# An antibody Fv against an Hsp20/alpha crystallin family protein

Our target is an Hsp20/alpha crystallin family protein: MTSKTHLTESDPLVRRYDYGDAVIVAADLGVDDDRVAVDVVQDTAIVTRDDSPTDQYELPVPDGDSTRAFINNGVVTVEVSR

Our starting antibody, numbered sequentially along each chain: VH: QVQLQESGAEVMKPGASVKISCKATGYDFTRSVMEWMKQRPGGGLEYIGEIKPKSGETYYNEKFKGKATFTADTSSNTAYMQLSSLTSEDSAVYYCARDFNADIYWGQGTTLTVSS VL: DIELTQSPATLSVTPGDSVSLSCRASQSIRFYLHWYQQKSHEPPRLLIKYASKLLSGIPSRFSGSGSGTDFTLSINSVETEDFGMYFCGQADYYPVTFGGGTKLEIK

The predicted pose of the binder on its target:
Amino acid sequence: MTSKTHLTESDPLVRRYDYGDAVIVAADLGVDDDRVAVDVVQDTAIVTRDDSPTDQYELPVPDGDSTRAFINNGVVTVEVSR
Amino acid sequence: QVQLQESGAEVMKPGASVKISCKATGYDFTRSVMEWMKQRPGGGLEYIGEIKPKSGETYYNEKFKGKATFTADTSSNTAYMQLSSLTSEDSAVYYCARDFNADIYWGQGTTLTVSS
Amino acid sequence: DIELTQSPATLSVTPGDSVSLSCRASQSIRFYLHWYQQKSHEPPRLLIKYASKLLSGIPSRFSGSGSGTDFTLSINSVETEDFGMYFCGQADYYPVTFGGGTKLEIK
Repeated sequence: MTSKTHLTESDPLVRRYDYGDAVIVAADLGVDDDRVAVDVVQDTAIVTRDDSPTDQYELPVPDGDSTRAFINNGVVTVEVSR
Repeated sequence: QVQLQESGAEVMKPGASVKISCKATGYDFTRSVMEWMKQRPGGGLEYIGEIKPKSGETYYNEKFKGKATFTADTSSNTAYMQLSSLTSEDSAVYYCARDFNADIYWGQGTTLTVSS
Repeated sequence: DIELTQSPATLSVTPGDSVSLSCRASQSIRFYLHWYQQKSHEPPRLLIKYASKLLSGIPSRFSGSGSGTDFTLSINSVETEDFGMYFCGQADYYPVTFGGGTKLEIK
């Protein structure tokens, strides 16, 4: 069982960008390691770090037709397409 | 490929202690939680608790505090559970399970029989 | 502790039937519900994590749904290898708890 940190859109490290046919939610986790696992379940992206795998972040994301997620330089990005 | 090899079946007398081992291969032992479960005859599953091998941090289900003790040896990639003051209620199959992001993989189980 | 109630206790079916297994939680566990299959003399095998995420290598005839307190495991067109015990387990609150199981057996 893992410890969970719930992020909200009010967190200063979280940004949401609405482009009409897509929404991008980005979270700056400040990690030195680009190795994370991201699962999207319902309205939540669950982010697990390779260097702290017993800790997870919960990131709210909108529903959509397709979802992809990636991390670059410690920033987790979730793209939801309508 | 994740593998969890538990120690062999044990037959013990009441009042004794036993130490069950769980050797991990195929993944980074320090990057997961090791959980321990009990399954009695009739199939019911109980969570005993867990250890984070990197830090040594443990959580015990209240029902098993004083009964179970977890340790982990990162040099041998082996987790241990000691059961103390055995009674017939401790007769069960005991599983270790590796938990990483809810990708849960169970060992083969260790059958413990406590008979007077 | 979160109580998980599985129903029915036993489900007798013919191969090719479609079935649904229920798991109810005593309070909301959001989507932190996992489904396990256990065949005789084997350890449990994880089928579905987070209520609906099918694990790699699990046949697509298995699916999961639900959130909060009411969860369903569905098997579309049961195969002979599917007979056995099915457990739900929750991982939202300490201690982790399991349902009592549903036995899927041949009619």

Every structure and outcome here comes from computer prediction, with nothing measured at the bench.

## The light chain along the target's strands

We begin with light-chain p.Tyr32His, in CDR-L1, where tyrosine rests against target Lys4 and hydrogen-bonds to target Glu58. With this swap, predicted affinity falls below that of the starting design, which remains the current lead. Histidine keeps the Glu58 bond but loses Lys4, so the larger ring probably matters.

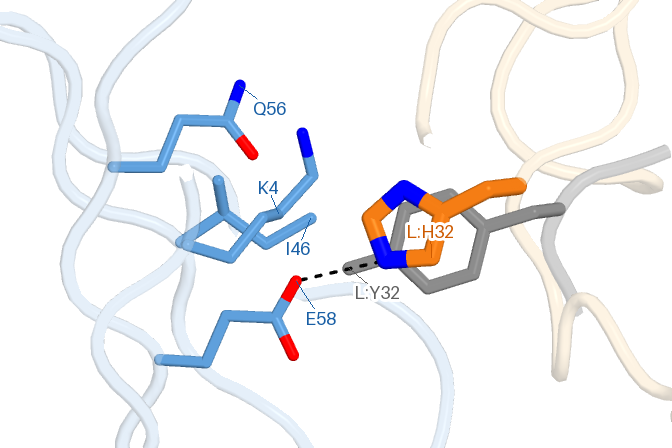
Light-chain p.Tyr32His, old side chain gray and new orange, with target Lys4, Ile46, Gln56 and Glu58 in blue. Each close-up shows one of several predicted models, with close polar atoms joined by dashes; the text follows the consensus of the predictions, so the two can differ.

Now take light-chain p.Tyr32Arg and p.Asp92Lys with heavy-chain p.Arg31His and p.Asp99Ile. Of the newly varied residues, Arg31 salt-bridges target Asp50, Asp92 grazes target Met1 and Lys4, and Asp99 has no lasting partner. The predicted affinity trails the current lead's. Both new light-chain cations pair with target Glu58, but His31 loses the Asp50 bridge and the antibody shifts position. Extra salt bridges need not mean a better fit.

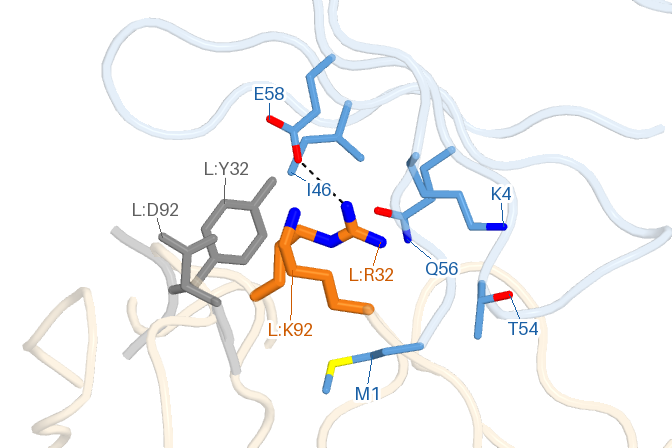
Light-chain p.Tyr32Arg and p.Asp92Lys, with target Lys4, Gln56 and Glu58.

In CDR-L2, we try light-chain p.Tyr50Phe and p.Lys53Tyr. Tyr50 covers target Val41 and Ile46 and hydrogen-bonds to Gln56; Lys53 lies against target Val41 and salt-bridges Asp39. For this variant, predicted affinity is far lower, and no reliable complex emerges. Removing the hydroxyl, the charge or both could be responsible.

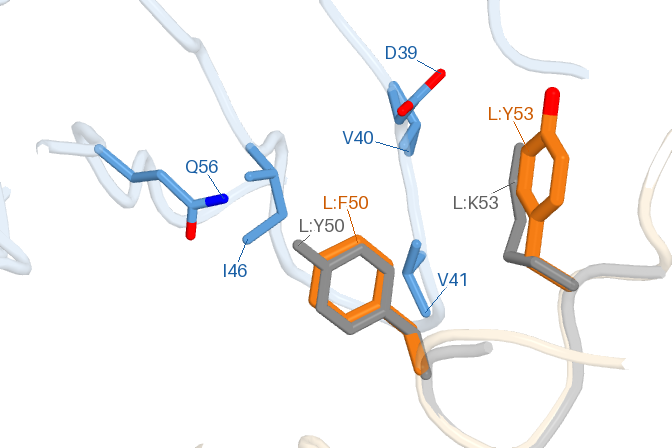
Light-chain p.Tyr50Phe and p.Lys53Tyr, with target Asp39, Val41, Ile46 and Gln56.

## The target's N-terminus and the CDR3 loops

Light-chain p.Tyr94Asp replaces a CDR-L3 ring that leans on target Met1. With it, predicted affinity rises, and this becomes the current lead. Aspartate keeps Met1 and hydrogen-bonds to the backbone and side chain of target Thr2, while heavy-chain Tyr47, Glu50 and Tyr59 also engage Met1. A short polar side chain seems to let the target's tip settle between the chains.

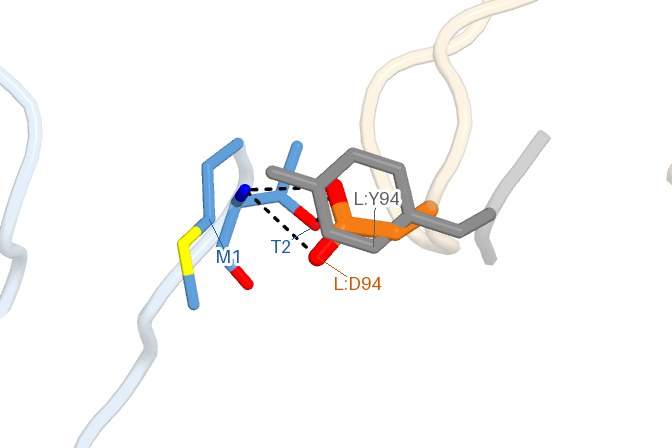
Light-chain p.Tyr94Asp, with target Met1 and Thr2.

Next comes heavy-chain p.Asn101Tyr, in CDR-H3, with light-chain p.Arg30Lys, p.Phe31Val and p.Tyr93Ser. Asn101 hydrogen-bonds to target Asp39, Thr48, Gln56 and the Pro53 backbone. Arg30 pairs with target Glu58, Phe31 covers target Val41, Gln42, Thr44 and Ile46, and Tyr93 brushes target Thr2.

The predicted affinity exceeds the current lead's, so all four swaps carry forward. Tyr101 spreads across target Arg35, Val36, Ala37, Thr48 and Arg49, hydrogen-bonding to the backbone of Arg35 and Val36. Lys30 keeps its bridge, while Val31 retains only Val41. The tyrosine's broad footprint is a tempting explanation, but we cannot separate it from its companions.

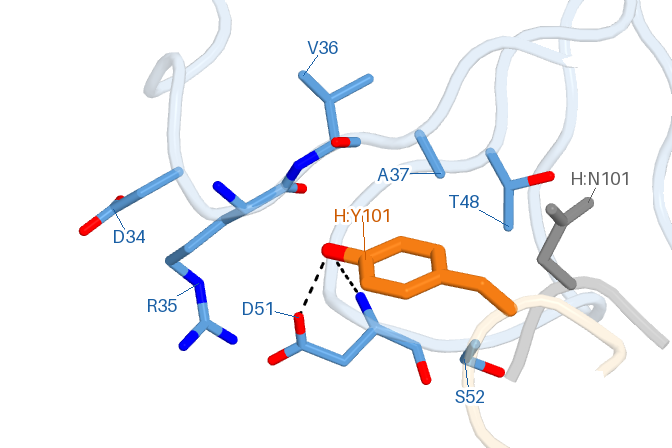
Heavy-chain p.Asn101Tyr, with target Arg35, Val36, Ala37 and Thr48.

Consider heavy-chain p.Tyr59Leu and p.Tyr101Phe with light-chain p.Tyr32Asp and p.Asp94Glu. Tyr59 and Asp94 hold target Met1, Tyr101 bonds to the target backbone, and Tyr32 now spans target Lys4, Ile46 and Glu58. This variant's predicted affinity is far lower, with no trustworthy docking. Phenylalanine cannot make Tyr101's side-chain hydrogen bonds, and Asp32 would put an acid near Glu58; either may contribute.

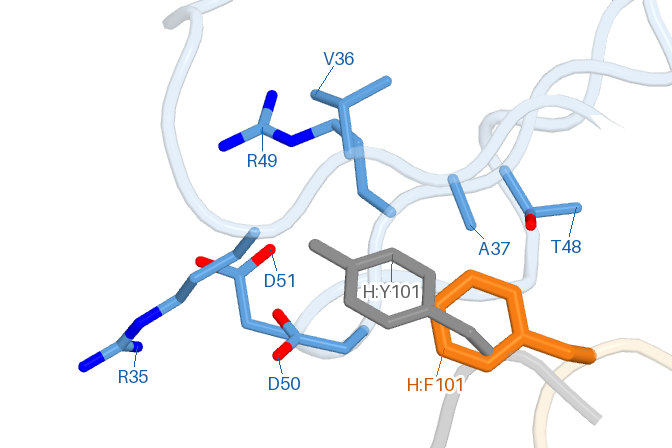
Heavy-chain p.Tyr101Phe, with target Arg35, Val36, Ala37, Thr48 and Arg49.

## Around target Asp39, Asp50 and Glu58

Light-chain p.Tyr50Asp alone replaces the ring lying over target Asp39, Val41 and Ile46 and bonding to Gln56. With it, predicted affinity drops steeply, and the antibody's placement becomes uncertain. Aspartate probably leaves the hydrophobic pair uncovered while repelling Asp39.

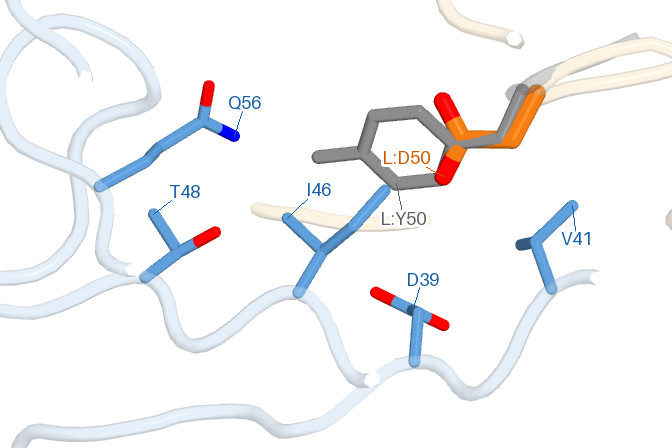
Light-chain p.Tyr50Asp laid onto the earlier design's pose, with target Asp39, Val41, Ile46 and Gln56.

Heavy-chain p.Ser32Asp changes a CDR-H1 residue with no consistent target contact. Its predicted affinity trails the current lead's. The new aspartate only skims target Asp50. Like charges may repel here, though so faint a contact explains little.

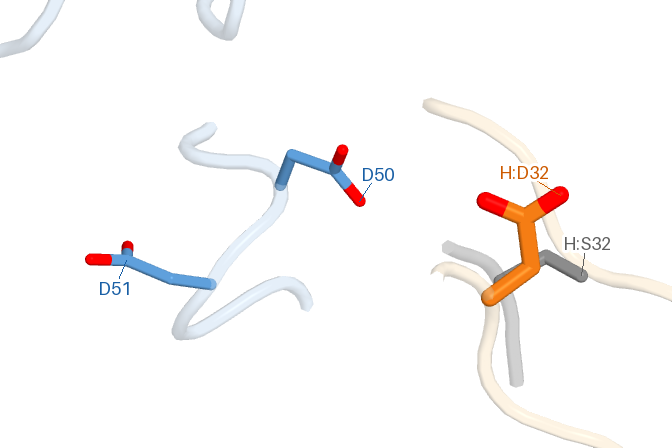
Heavy-chain p.Ser32Asp, with target Asp50 and Asp51.

Light-chain p.Tyr32Glu takes us back to the ring spanning target Lys4, Ile46 and Glu58. For this variant, predicted affinity is far lower, and no dependable binding mode appears. Glutamate might in principle pair with Lys4, but it gives up the ring and probably repels Glu58.

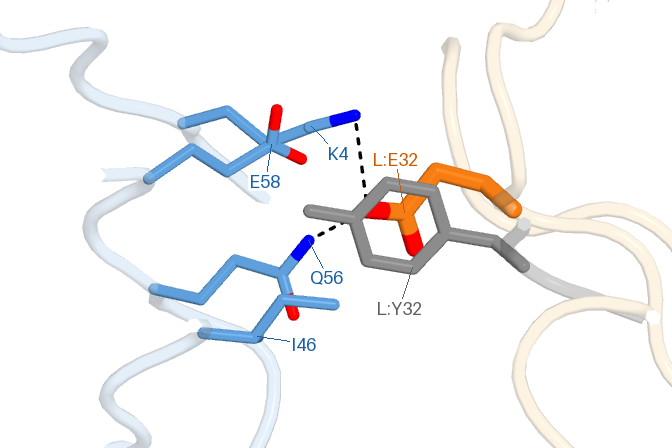
Light-chain p.Tyr32Glu, with target Lys4, Ile46, Gln56 and Glu58.

Now we combine light-chain p.Tyr32Met and p.Asp94Tyr with heavy-chain p.Phe100Leu and p.Ala102Ile. Tyr32 has those same partners and Asp94 bonds to target Thr2, while Phe100 has no steady partner and Ala102 grazes target Pro53. With these swaps, predicted affinity falls sharply, leaving no credible complex. Undoing the helpful Asp94 and removing Tyr32's ring are both plausible causes.

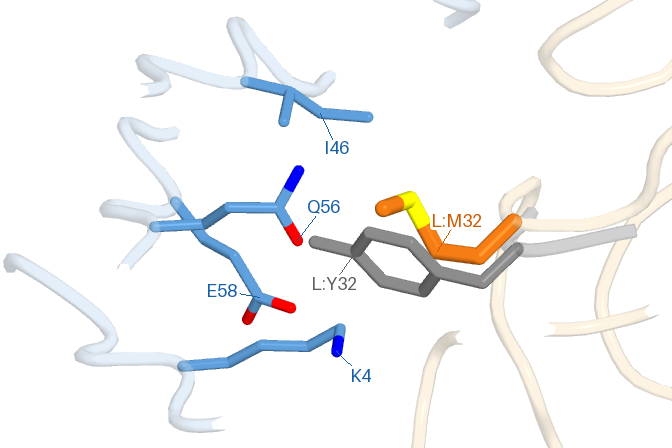
Light-chain p.Tyr32Met laid onto the earlier design's pose, with target Lys4, Ile46 and Glu58.

Light-chain p.Tyr32Asn puts a neutral amide where the tyrosine meets target Lys4, Ile46 and Glu58. Its predicted affinity falls far short of the current lead's, again without a reliable fit. Charge repulsion cannot explain this one; asparagine is probably too small to fill the site.

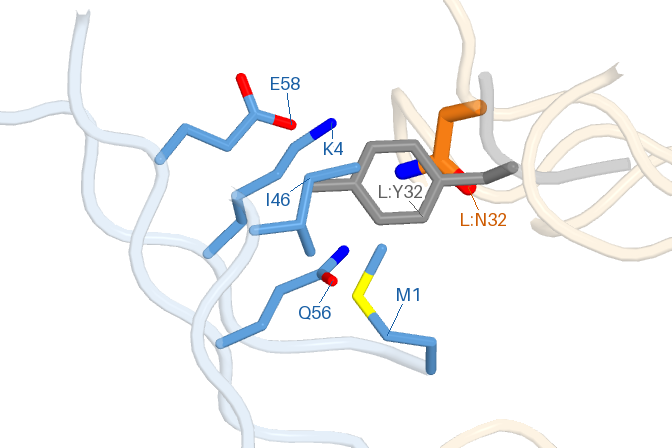
Light-chain p.Tyr32Asn, with target Lys4, Ile46, Gln56 and Glu58.

Take light-chain p.Lys30Arg, p.Tyr32Thr, p.Lys49Arg and p.Lys53Ile together. Lys30 and Tyr32 share target Glu58, framework Lys49 salt-bridges target Asp39, and Lys53 touches target Asp39, Val41 and the Val40 backbone. Here predicted affinity is far lower, and the docking is unresolved. The arginines preserve charge, so suspicion falls more on the lost ring and the lost Lys53 amine.

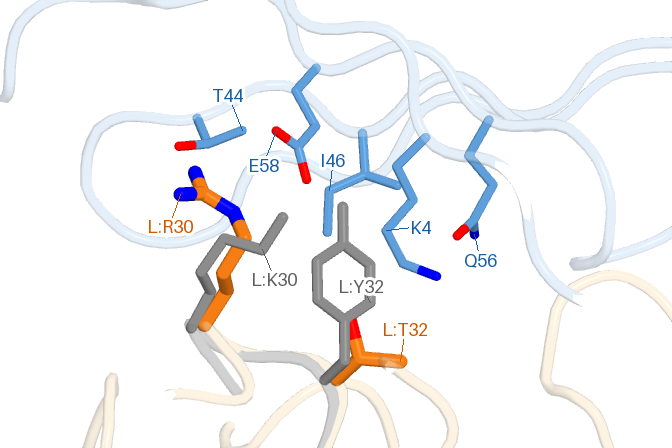
Light-chain p.Lys30Arg and p.Tyr32Thr laid onto the earlier design's pose, with target Lys4, Thr44, Ile46 and Glu58.

## Across the heavy- and light-chain loops

Light-chain p.Tyr32Phe arrives with heavy-chain p.Arg31Thr, p.Lys52Thr and p.Tyr59Leu. Beyond Tyr32's familiar contacts, Arg31 bonds to the target's Asp34 backbone, Lys52 brushes target Ser52, and Tyr59 touches target Met1. With these swaps, predicted affinity falls a long way. Phe32 still covers Lys4, Ile46 and Glu58 but loses the hydrogen bond. Thr31 loses Asp34, Leu59 releases Met1, and light-chain Tyr50 loses its bond to target Gln56. The hydroxyl may matter, but the damage could be shared.

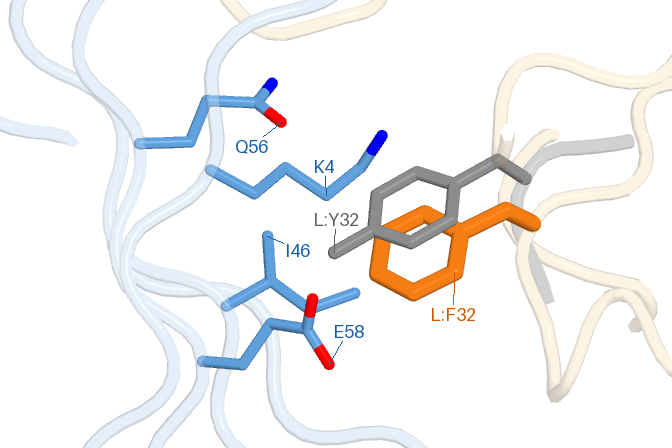
Light-chain p.Tyr32Phe, with target Lys4, Ile46, Gln56 and Glu58.

Next are heavy-chain p.Glu50Ile, p.Asp99Asn and p.Tyr101Phe with light-chain p.Tyr50Asn. Glu50 skims target Met1 and Thr54, Asp99 rests on target Pro53, and each tyrosine both covers and hydrogen-bonds to its target patch. The predicted affinity lies far below the current lead's. Asn99 keeps Pro53 and Phe101 keeps the ring's footprint, but the bonds to the target's Arg35 and Val36 backbone vanish. Light-chain Asn50 retains only target Ile46. Either tyrosine's loss could account for much of the drop.

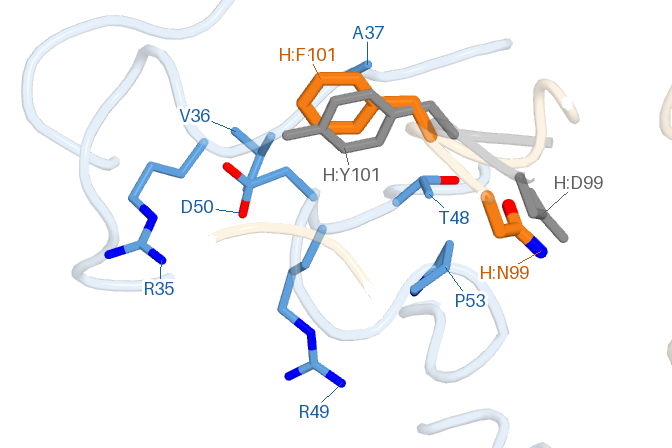
Heavy-chain p.Tyr101Phe and p.Asp99Asn, with target Arg35, Val36, Thr48 and Pro53.

Light-chain p.Tyr32Asp and p.Tyr50Arg replace the two rings that share target Ile46 and bond to target Glu58 and Gln56, respectively. This variant's predicted affinity is far lower, with no convincing arrangement. The new charges could complement target Lys4 and Asp39, but apparently cannot substitute for aromatic coverage.

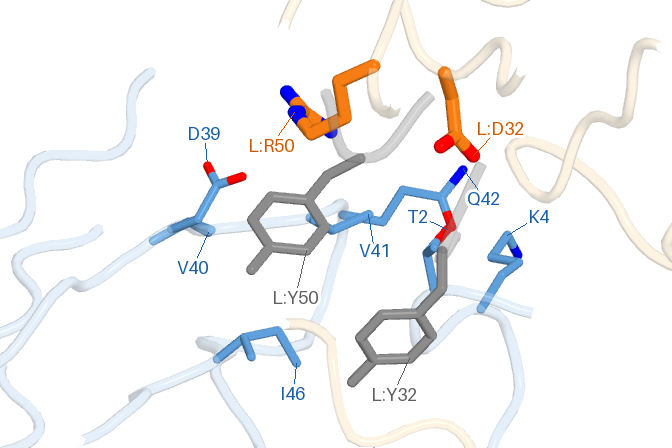
Light-chain p.Tyr50Arg and p.Tyr32Asp, with target Lys4, Asp39, Val41 and Ile46.

Now consider heavy-chain p.Ala102Arg with light-chain p.Asp92Tyr, both in CDR3 loops. Ala102 just reaches target Pro53, and Asp92 uses its backbone to hydrogen-bond to target Thr2. With both introduced, predicted affinity rises, and they carry forward. Arg102 lies against target Pro53 and Thr54, while Tyr92 keeps the backbone bond and adds contact with target Lys4. Larger side chains seem to fill spare room, though we cannot apportion the gain.

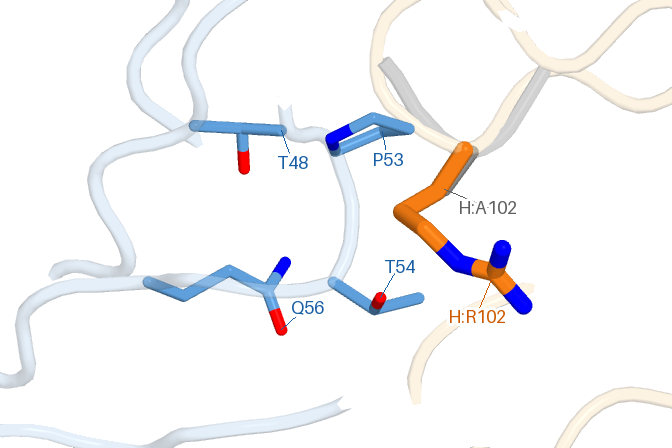
Heavy-chain p.Ala102Arg, with target Thr48, Pro53, Thr54 and Gln56.

## What this target wants

That variant is the best overall, with a confidently modelled interface and predicted affinity far above the start. It carries heavy-chain p.Asn101Tyr and p.Ala102Arg, plus light-chain p.Arg30Lys, p.Phe31Val, p.Asp92Tyr, p.Tyr93Ser and p.Tyr94Asp.

Its sequence is: VH: QVQLQESGAEVMKPGASVKISCKATGYDFTRSVMEWMKQRPGGGLEYIGEIKPKSGETYYNEKFKGKATFTADTSSNTAYMQLSSLTSEDSAVYYCARDFYRDIYWGQGTTLTVSS VL: DIELTQSPATLSVTPGDSVSLSCRASQSIKVYLHWYQQKSHEPPRLLIKYASKLLSGIPSRFSGSGSGTDFTLSINSVETEDFGMYFCGQAYSDPVTFGGGTKLEIK

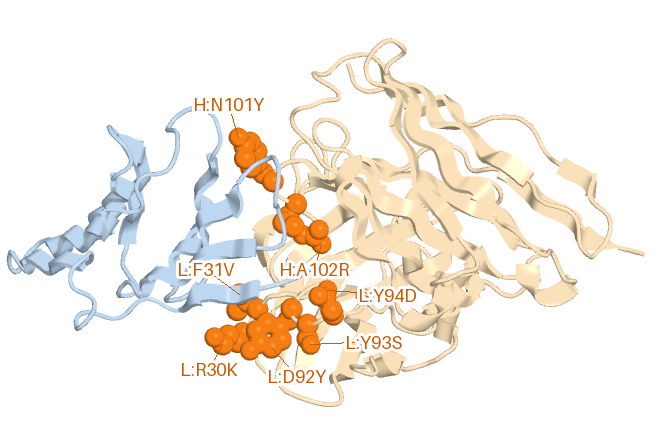
The final complex, target pale blue and antibody pale orange, with side chains that differ from the start as orange spheres.

The predictions favor tyrosines that cover the target's strands while hydrogen-bonding. Light-chain Tyr32 serves target Lys4, Ile46 and Glu58, and light-chain Tyr50 serves target Val41, Ile46 and Gln56. Heavy-chain Tyr101 covers target Ala37 and Thr48 and bonds to the Arg35 and Val36 backbone. Every variant replacing one of these tyrosines fares worse, though only the light-chain pair are tested singly.

Around them, the favored design keeps positive charges facing target acids: light-chain Lys30 at Glu58, light-chain Lys49 and Lys53 at Asp39, and heavy-chain Arg31 at Asp50. At the target's N-terminus, the predictions prefer a short hydrogen-bonding aspartate at light-chain 94. As a pair, they also favor larger side chains at light-chain 92 and heavy-chain 102, against target Lys4 and the Pro53 loop.

They argue against putting acids beside target Asp39, Asp50 or Glu58, and against trading a well-seated tyrosine for a smaller side chain or a possible salt bridge.